User: The target is small ribosomal subunit protein uS8 from Ruegeria pomeroyi, and the binder is a nanobody.
Target sequence: MNDPIGDMLTRIRNAQLRGKSTVSTPGSKLRAWVLDVLADEGYIRGYEKSTDVNGHPTLNIELKYYEGEPVIRELKRVSKPGRRVYMGVKDIPSVRQGLGVSIVSTPKGVMSDANARSNNVGGEVLCTVF
Starting nanobody, numbered straight along the chain: QVQLVESGGGVVQAGGSLRLSCAASGSTSGIYWRAWYRQAPGNVRRLVAAIVAASGFTNYEDSVRGRFTISRDNAENTVSLQMNSLKPEDTAIYYCNVLGEDYYSPEDGTSWGQGTQVTVSS

Predicted complex (target, then binder):
């Protein structure tokens, strides 16, 4: 798998298009850290860690809807393995003038753009969500 | 499963320089962030500088920007911190740390070295 985060974001988008309440993705710390930000920002209900039948780690994502519509309106991959995007703290984009979130990998962990600014760190802009 | 060994600490007068080095061994494929933290007595560890191993993108704490330079040697699995214009407030135990793209947390004790003491006298 060339882009584990991109794959997870695609699974989320496809599951929302089909109105599913949950979606599974392979487990990893990076995926879980991105999901932590999504949950903290209110875009998903949460996620559960489990294992598949072969013993491989799995994350079961609990999707969130409001009045029948997905809470996540846009979910865009920014940095890709073939073209990574790094930004200093002052350059991290504000999504929809602060109505959305950038998710950034920093030396202090994966966090929202607001948290990255509070911690005065920049890094790799993984994705945006609105 | 990464072992980290810091070196290069010592006692130096204010205005002096030191160069810290950190060697990584073990499961080093997948290291993404390489960082230096420091801990003064009675305080928590705080980030000093960090570098992305592949790209060379850097972060610096504001108090060291312009005085300290982080660099890495991917072939030797080392990260270095050149510390110039040292001040007494730079006195601390300096630790190196790594964060992997998929598997590593900076708060995990297995990802820290033993530290190297830097003492800056006035």
């Amino acid at each position: 798998m060339n882009d584990p985060i991109g794959d997870m974001l695609t699974r989320i988008r496809n599951a929302q298009l089909r109105g599913k309440s949950t979606v599974s993705t392979p487990g990893s710390k990076l995926r879980a850290w991105v999901l932590d930000v999504l949950a903290d920002e209110g875009y998903i209900r949460g996620y559960e860690k489990s294992t598949d039948v072969n013993g491989h780690p799995t994350l079961n994502i609990e999707l969130k809807y409001y009045e029948g519509e997905p809470v996540i309106r846009e979910l865009k991959r920014v940095s890709k393995p073939g073209r990574r995007v790094y930004m200093g703290v002052k350059d991290i984009p504000s999504v929809r003038q602060g109505l959305g979130v950038s998710i950034v990998s920093t030396p202090k962990g994966v966090m929202s753009d607001a948290n990255a600014r509070s911690n005065n760190v920049g890094g790799e802009v993984l994705c945006t969500v609105f | 499963q990464v072992q980290l060994v810091e070196s290069g600490g010592g006692v130096v007068q204010a205005g002096g320089s030191l160069r810290l080095s950190c060697a990584a061994s073990g499961s080093t494929s997948g290291i993404y962030w390489r960082a230096w933290y420091r801990q003064a007595p009675g305080n928590v560890r705080r980030l000093v500088a960090a570098i992305v191993a592949a790209s060379g993108f850097t972060n610096y704490e504001d108090s060291v920007r312009g005085r300290f330079t982080i660099s890495r040697d991917n072939a030797e699995n080392t990260v270095s911190l050149q510390m110039n214009s040292l001040k007494p407030e730079d006195t601390a135990i300096y630790y190196c740390n790594v964060l992997g793209e998929d598997y590593y947390s900076p708060e995990d004790g297995t990802s820290w070295g033993q530290g190297t003491q830097v003492t800056v006298s006035s």
The structures are computed models and the rankings reflect predicted interface quality; no experiment stands behind either. Trial 1 is Y32H + F57M + Y104N, touching CDR1, CDR2 and CDR3. How does it compare with the baseline?

Model: It ranks lower, so the starting design remains the baseline. The binder's Tyr32 hydrogen-bonds to target Tyr86 and Glu124; His32 keeps only the Tyr86 bond. Phe57 packs on target Tyr86, Met87, Gly122 and Gly123, while Met57 loses both glycines. Asn104 gains packing on the target's Trp33 and Gly109, but the binder's own Trp33 loses its hydrogen bonds to Ser105 and the Thr106 backbone. Swapping Phe57's flat ring for a flexible chain may contribute, though three substitutions share the result.

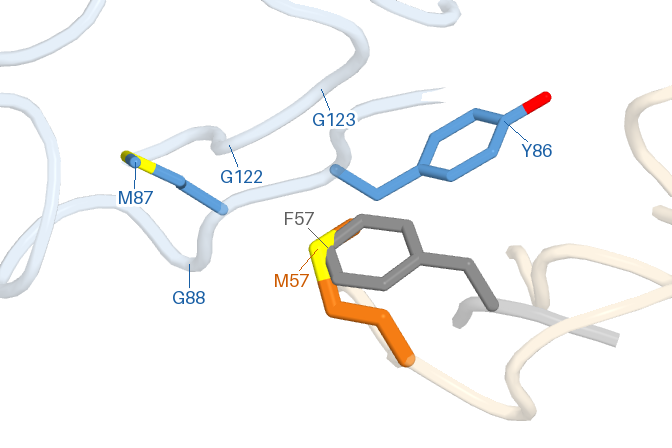
Close-up of F57M, with the old side chain gray, the new one orange and target residues Tyr86, Met87, Gly88, Gly122 and Gly123 blue. Dashes in these pictures mark polar contacts in a single prediction; the text goes by what most predictions agree on, which may be fewer bonds.

User: Trial 2 is Y32M + Y103G, one substitution in CDR1 and one in CDR3. What happens?

Model: This pair ranks much lower, and the baseline stays. Met32 still packs on target Tyr86 and Glu124, but both of Tyr32's hydrogen bonds are gone, probably because methionine's side chain lacks a hydroxyl. The binder's Trp33 again loses its contacts with target Ser105 and its bond to the Thr106 backbone. Position 103 makes only glancing contact before and after.

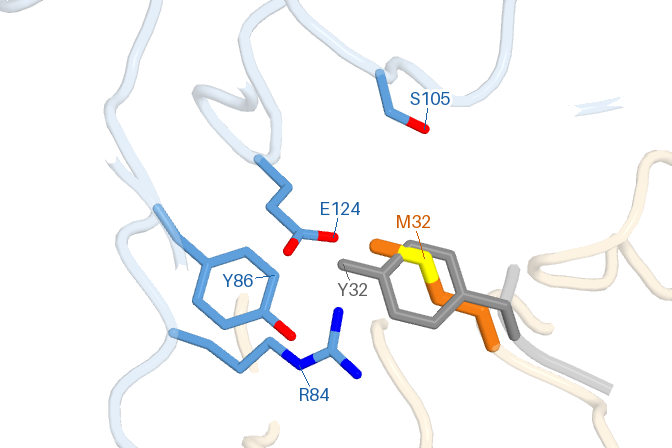
Close-up of Y32M, with target residues Arg84, Tyr86, Ser105 and Glu124.

User: Trial 3 puts an acid in CDR1 and two new side chains in CDR3: Y32D + Y104M + S105R. Where does it rank?

Model: Much lower, so nothing carries forward. The CDR3 changes do bring contacts: Met104 packs on the target's Trp33 and Val110, and Arg105 packs on that same Trp33 and forms a salt bridge with target Asp36. Asp32, however, replaces two hydrogen bonds with a negative charge close to target Glu124, and repulsion there is a likely cost. The binder also shifts on the target, and its Trp33 loses Ser105.

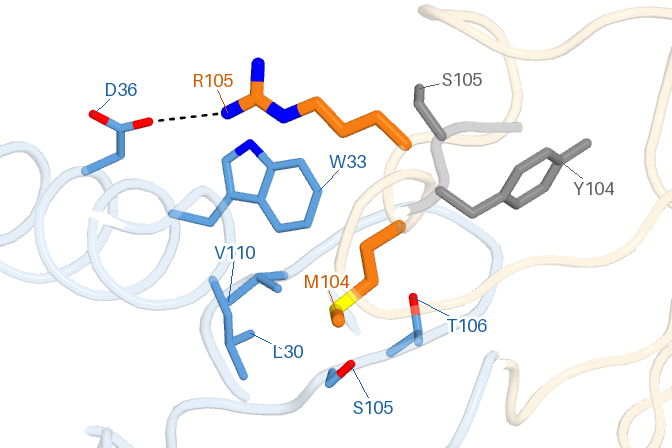
Close-up of Y104M and S105R, with the old binder laid onto the new pose and target residues Leu30, Trp33, Asp36, Ser105, Thr106 and Val110.

User: Trial 4 is E101W + D102L, two neighbors in CDR3. Does the ranking move?

Model: It drops: the variant ranks lower, and the baseline is unchanged. Glu101 forms a salt bridge with target Arg84, although it also sits near the like-charged Glu124. Trp101 packs on the target's Trp33 instead. Asp102 has light contact with target Ser28, Lys29 and Leu30, and Leu102 has none that lasts. An uncharged ring cannot replace the salt bridge, which may explain part of the loss.

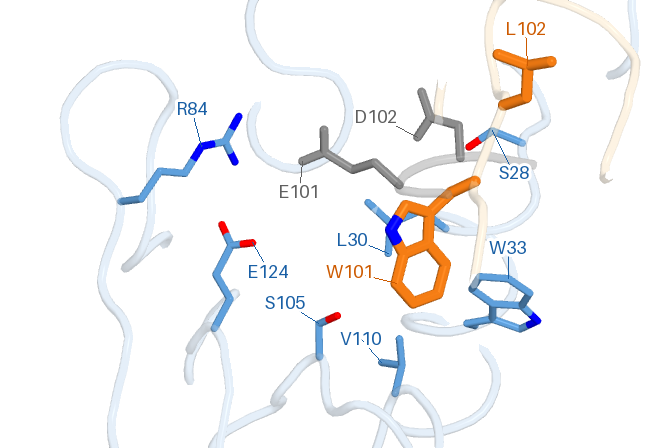
Close-up of E101W and D102L, with target residues Ser28, Leu30, Trp33, Arg84, Ser105, Val110 and Glu124.

User: Trial 5 is Y32S + V52I, in CDR1 and CDR2. What is the outcome?

Model: The design ranks much lower and is set aside. Ser32 holds no steady contact with the target, whereas Tyr32 bonds to Tyr86 and Glu124. Ile52 packs on target Tyr86 just as Val52 does. The visible loss is therefore at position 32, where serine is probably too short to reach, but the two substitutions were not separated.

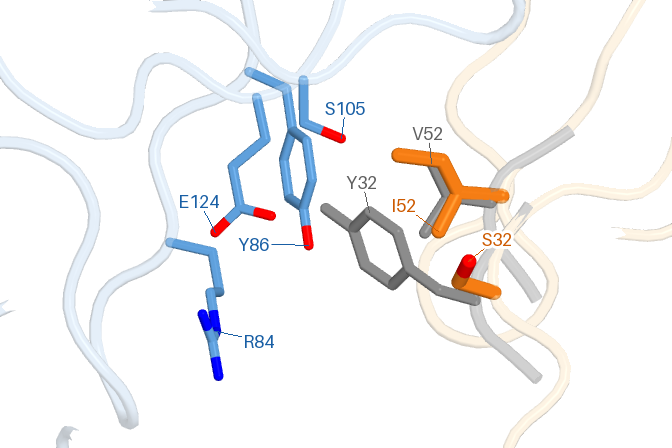
Close-up of Y32S and V52I, with target residues Arg84, Tyr86, Ser105 and Glu124.

User: Trial 6 places a positive charge in CDR1 and changes two CDR3 residues: Y32K + E101M + Y103F. How does that fare?

Model: It ranks much lower, and the baseline holds. Lys32 gains a salt bridge with target Glu124 but gives up the hydrogen bond to Tyr86. Met101 loses the salt bridge Glu101 makes with target Arg84 and only grazes Leu30 and Trp33. Phe103 touches Gly27, Ser28, Lys29 and Arg31 lightly. One new ion pair seems not to offset what is lost around it.

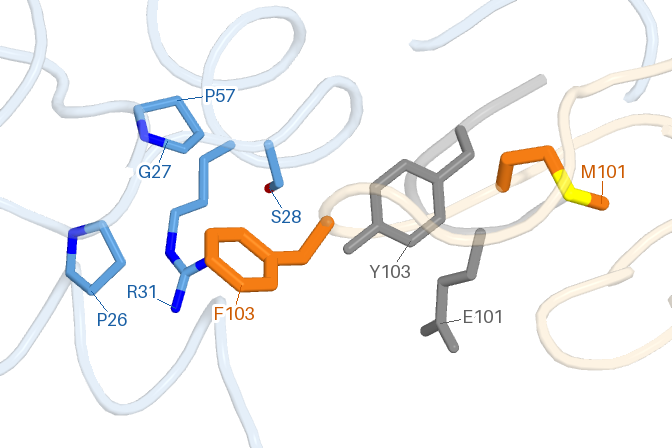
Close-up of Y103F and E101M, with the old binder laid onto the new pose and target residues Pro26, Gly27, Ser28, Arg31 and Pro57.

User: Trial 7 is V52K + S55V + Y104W, two substitutions in CDR2 and one in CDR3. What do the predictions say?

Model: They rank it much lower, so the baseline stays. In the baseline, Val52 and Ser55 both pack on target Tyr86, and Tyr104 lightly touches the target's Lys29 and Trp33. The variant's placement is too uncertain to read new contacts from. Lysine's long, charged chain may suit the Val52 site poorly, but the model cannot say which substitution matters.

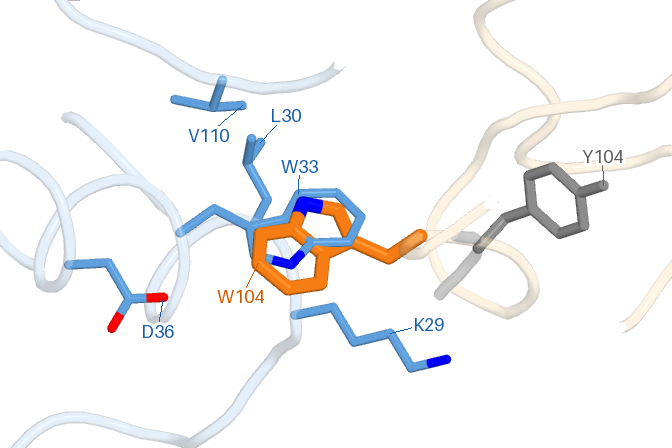
Close-up of Y104W, with the variant laid onto the earlier design's pose and target residues Lys29, Leu30, Trp33, Asp36 and Val110.

User: Trial 8 is W33M + P106W, a CDR1 ring removed and a CDR3 ring added. Does it beat the baseline?

Model: No, it ranks lower. Trp106 does find a surface, packing on target Gly27, Ser28, Lys49, Pro57 and Leu59, where Pro106 has no steady contact. Met33, though, keeps only Pro107 out of the set Trp33 covers: Ser105, Thr106, Pro107 and Gly123. Both of Trp33's hydrogen bonds vanish too. The new packing apparently fails to make up for losing that large aromatic side chain.

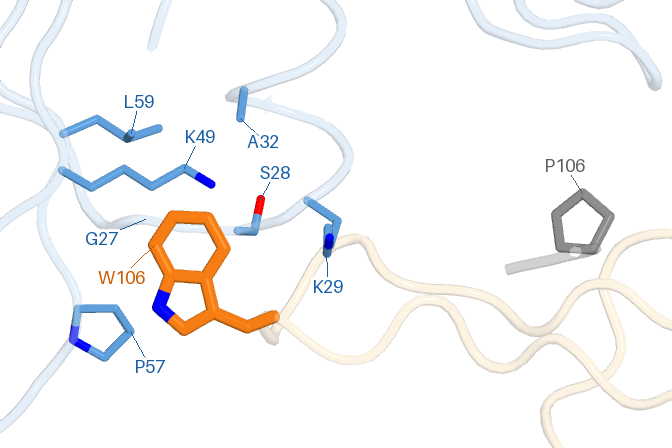
Close-up of P106W, with the old binder laid onto the new pose and target residues Gly27, Ser28, Lys29, Ala32, Lys49, Pro57 and Leu59.

User: Trial 9 is F57L + D102R + S105L, one CDR2 substitution and two in CDR3. Where does it land?

Model: Much lower, with no change to the baseline. Phe57 packs on target Tyr86, Met87, Gly122 and Gly123, while Asp102 and Ser105 make only light contact. The variant has no dependable predicted placement, so its contacts cannot explain the drop. Leucine offers less surface than phenylalanine, which is one possible factor among three.

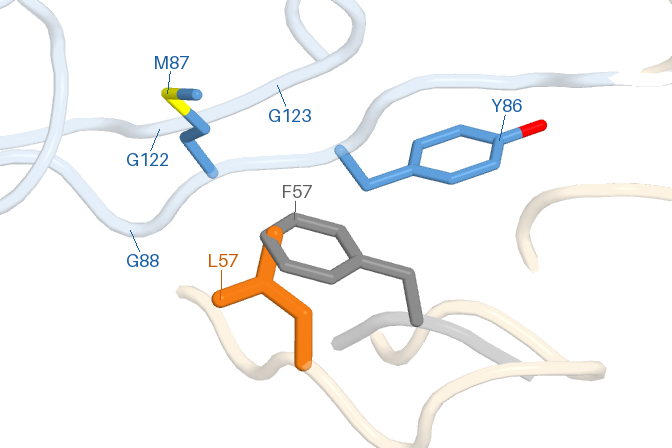
Close-up of F57L, with target residues Tyr86, Met87, Gly88, Gly122 and Gly123.

User: Trial 10 is V52A + A54D + P106F, two substitutions in CDR2 and one in CDR3. What changes?

Model: This one ranks much higher and becomes the baseline, so all three substitutions carry forward. Ala52 still packs on target Tyr86. Asp54, where alanine had no steady contact, forms a salt bridge with Arg84 and a hydrogen bond to Tyr86, despite lying near Glu124. Phe106 packs on target Ser28 and Pro57, and its backbone hydrogen-bonds to Lys29. The pose shifts, and Tyr32 trades its Glu124 bond for packing on the target's Leu30 and Trp33. Opposite charges meeting at Arg84 plausibly help, but the credit is shared.

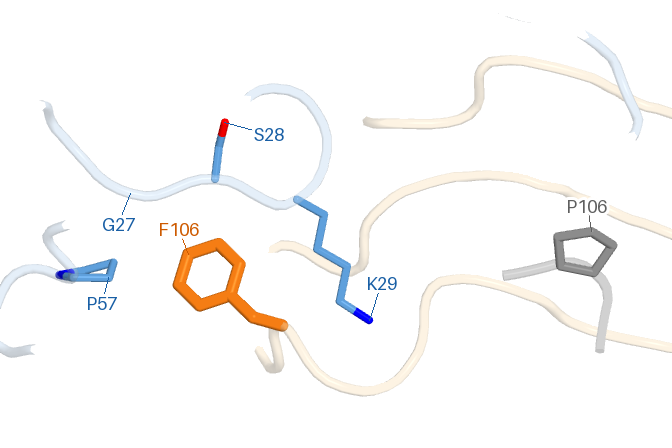
Close-up of P106F, with the old binder laid onto the new pose and target residues Gly27, Ser28, Lys29 and Pro57.

User: Trial 11 is G100S + E107G + D108E, all in CDR3. How does it compare with the new baseline?

Model: It ranks higher, and its three substitutions join the baseline. The contacts do not explain why. Gly107 keeps the backbone hydrogen bond to target Lys29 that Glu107 made, and positions 100 and 108 still only graze the target. Elsewhere, Leu47 stops packing on target Pro107 and Asp62 loses its bond to Asn120.

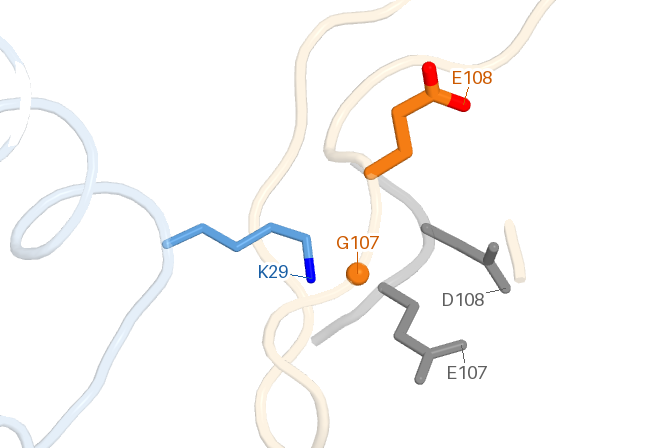
Close-up of E107G and D108E, with target residue Lys29.

User: Trial 12 is A52N + L99K + D102E, from CDR2 and CDR3. What is the result?

Model: It ranks lower, leaving the baseline as it was. Asn52 adds a hydrogen bond to target Tyr86, and Glu102 gains backbone bonds to Ser28 and Leu30. Leu99 packs on the target's Trp33; Lys99 instead reaches Pro107, Lys108 and Gly109, bonding to the Pro107 backbone. Tyr32 also leaves the target's Leu30 and Trp33 for Tyr86 and Glu124. Lost nonpolar packing may outweigh the added polar contacts.

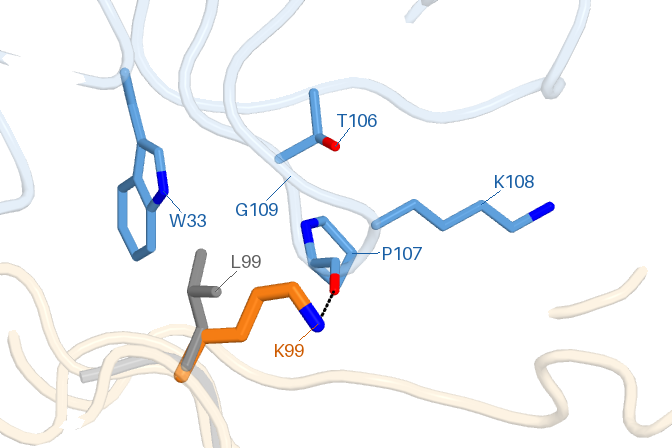
Close-up of L99K, with target residues Trp33, Thr106, Pro107, Lys108 and Gly109.

User: Trial 13 is F57P in CDR2 with S100A + G109E in CDR3. Does it move up or down?

Model: Down, and by a lot: it ranks much lower. Pro57 still packs on target Tyr86 but loses Met87, and nearby Ser55 loses its packing on Tyr86. Positions 100 and 109 make only light contact either way. Glu101 gains a hydrogen bond to target Ser28. Proline's smaller, non-aromatic side chain probably covers this patch less well, though the other substitutions are not ruled out.

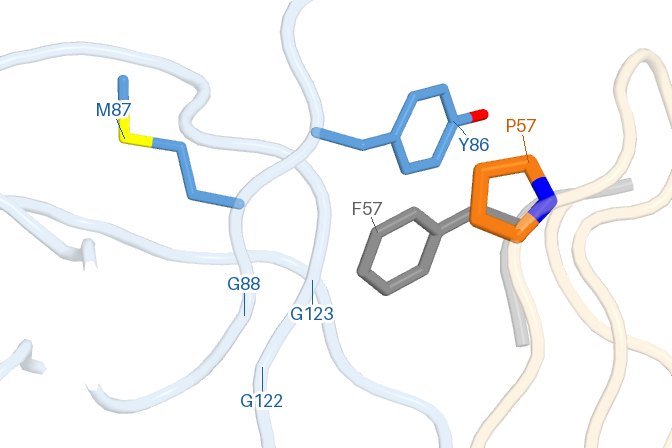
Close-up of F57P, with target residues Tyr86, Met87, Gly88, Gly122 and Gly123.

User: Trial 14 is W33I + F57I + F106T, one substitution in each CDR. What do the predictions give?

Model: A much lower ranking, so all three original residues stay. In the baseline, Trp33 spans target Tyr86, Ser105, Thr106, Pro107 and Gly123, Phe57 packs on Tyr86 and Met87, and Phe106 packs on Gly27, Lys49, Pro57 and Leu59. The variant's position on the target is not predicted reliably. Removing three aromatic rings at once is a reasonable suspect, but no single one can be blamed.

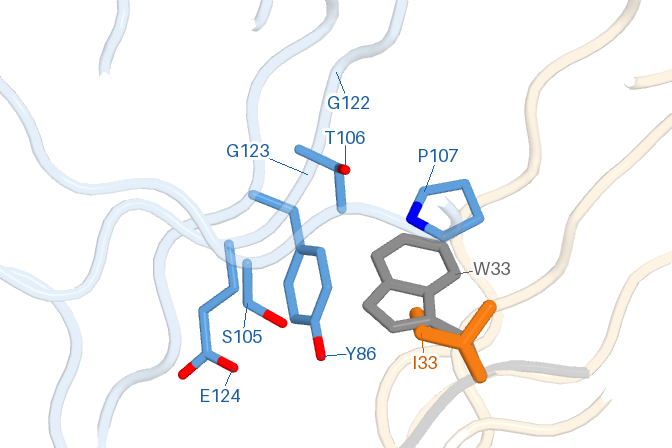
Close-up of W33I, with the variant laid onto the earlier design's pose and target residues Tyr86, Ser105, Thr106, Pro107, Gly122, Gly123 and Glu124.

User: Trial 15 is W33Y + S100I, in CDR1 and CDR3. Does the ranking change?

Model: It falls; the variant ranks much lower and the baseline is kept. Tyr33 still packs on target Ser105, Thr106 and Pro107 and bonds to the Ser105 backbone, but it loses Tyr86 and Gly123. Tyr32 regains hydrogen bonds to Tyr86 and Glu124 while leaving the target's Leu30 and Trp33. Tyrosine is aromatic but smaller than tryptophan, which may be why it covers less. Ile100 still makes only light contact.

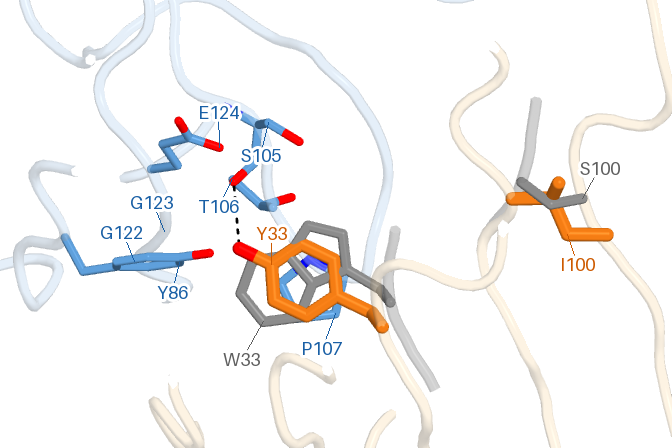
Close-up of W33Y and S100I, with target residues Tyr86, Ser105, Thr106, Pro107, Gly122, Gly123 and Glu124.

User: Trial 16 is L99N + E101Y, both in CDR3. How does it do?

Model: It ranks lower, and neither substitution is kept. Asn99 bonds to the target's Pro107 backbone but no longer packs on Trp33 as Leu99 does. Glu101 packs on target Ser28 and Lys29 and bonds to the backbone of Lys29 and Leu30; Tyr101 packs on Leu30 and Trp33 without those bonds. Polar asparagine is probably a weaker partner for the target's tryptophan than leucine.

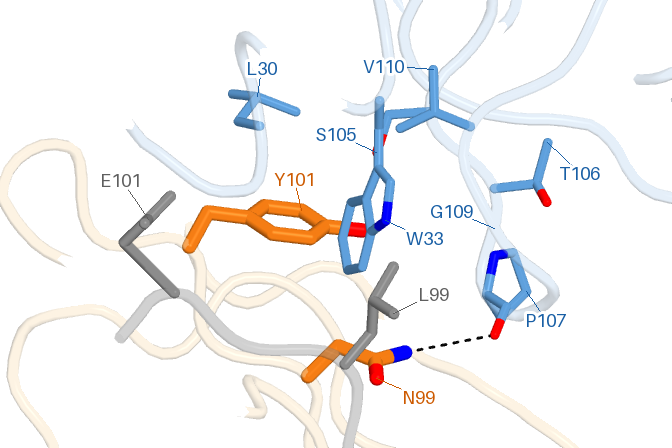
Close-up of E101Y and L99N, with target residues Leu30, Trp33, Ser105, Thr106, Pro107, Gly109 and Val110.

User: Trial 17 is Y32L + Y103S, in CDR1 and CDR3. What is the outcome?

Model: The variant ranks higher, and Leu32 and Ser103 enter the baseline. Leu32 itself only brushes target Leu30, Trp33 and Ser105, where Tyr32 packs on the first two. Glu101 now packs on Leu30 and Trp33, though it gives up contacts with Ser28 and Lys29. Asp102 gains a backbone-to-backbone hydrogen bond with Lys29. These shifts may compensate, but the contacts explain the gain only in part.

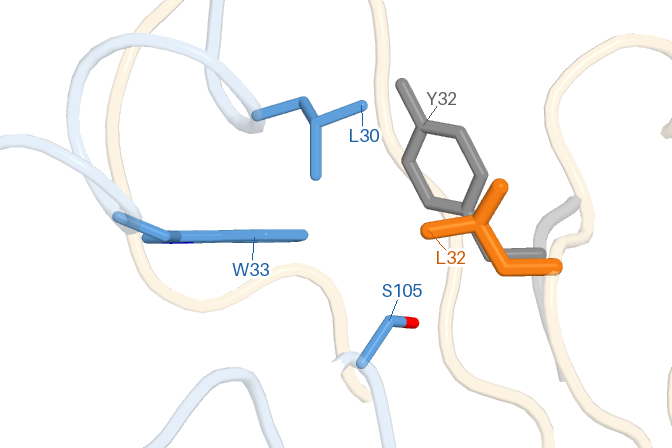
Close-up of Y32L, with target residues Leu30, Trp33 and Ser105.

User: Trial 18 is N59Y + S100L, in CDR2 and CDR3. Where does it rank?

Model: Lower than the baseline, which stays in place. Tyr59 still packs on target Pro107 and Val121 but loses the hydrogen bond Asn59 makes to the Gly122 backbone, perhaps because its bulkier side chain fits less well there. Leu100 grazes the target much as Ser100 does. Trp33 also loses its bond to the Thr106 backbone, and Glu101 stops packing on the target's Trp33.

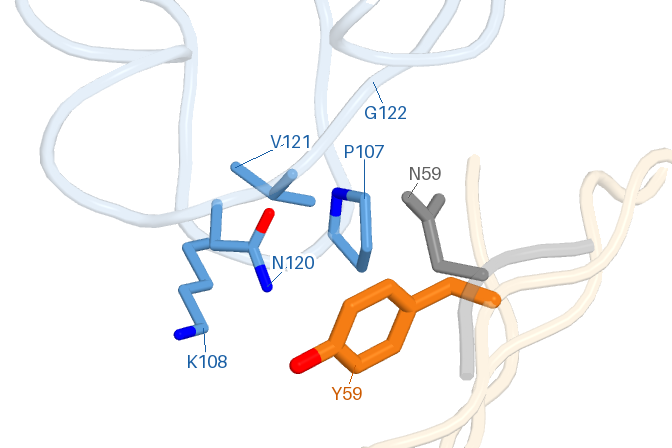
Close-up of N59Y, with target residues Pro107, Lys108, Asn120, Val121 and Gly122.

User: Which design is best overall?

Model: The one from trial 17, combining the substitutions of trials 10, 11 and 17. It ranks much higher than the start, with a confidently predicted interface.
Final sequence: QVQLVESGGGVVQAGGSLRLSCAASGSTSGILWRAWYRQAPGNVRRLVAAIAADSGFTNYEDSVRGRFTISRDNAENTVSLQMNSLKPEDTAIYYCNVLSEDSYSFGEGTSWGQGTQVTVSS

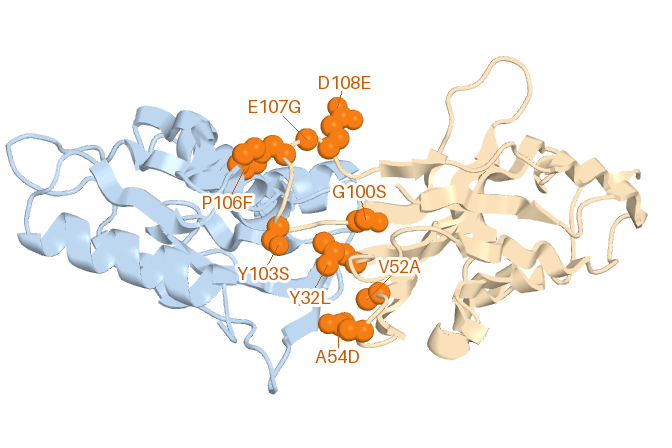
The whole final complex, with the target pale blue, the binder pale orange and the side chains that differ from the start shown as orange spheres.

User: What does this target want from a binder?

Model: Every trial changes at least two residues, so these are leanings, not isolated effects. The predictions favor large aromatic side chains at two binder positions: Trp33, against target Tyr86, Ser105 to Pro107 and Gly123, and Phe57, against Tyr86 and Met87. Met, Ile and Tyr at 33, and Met, Leu, Pro and Ile at 57, all appear in lower-ranked designs.

They also favor Phe106 over the target's Gly27, Ser28, Ala32, Lys49, Pro57 and Leu59, an acid at 54 to pair with Arg84, and a small residue at 52 beside Tyr86. Leu99 suits the target's Trp33 better than Lys or Asn appears to. Glu101 and Asn59 are worth keeping for their hydrogen bonds to the target's backbone.

Position 32 depends on context. In the starting pose, every replacement for Tyr32 comes with a lower ranking; after the pose shifts, Leu32 is part of a gain. What to avoid is trading the broad contacts of Trp33 or Phe57 for a new contact elsewhere, or judging a charge by one neighbor: Asp32 near Glu124 accompanies a large drop, while Asp54, also near Glu124 but paired with Arg84, is part of the largest gain.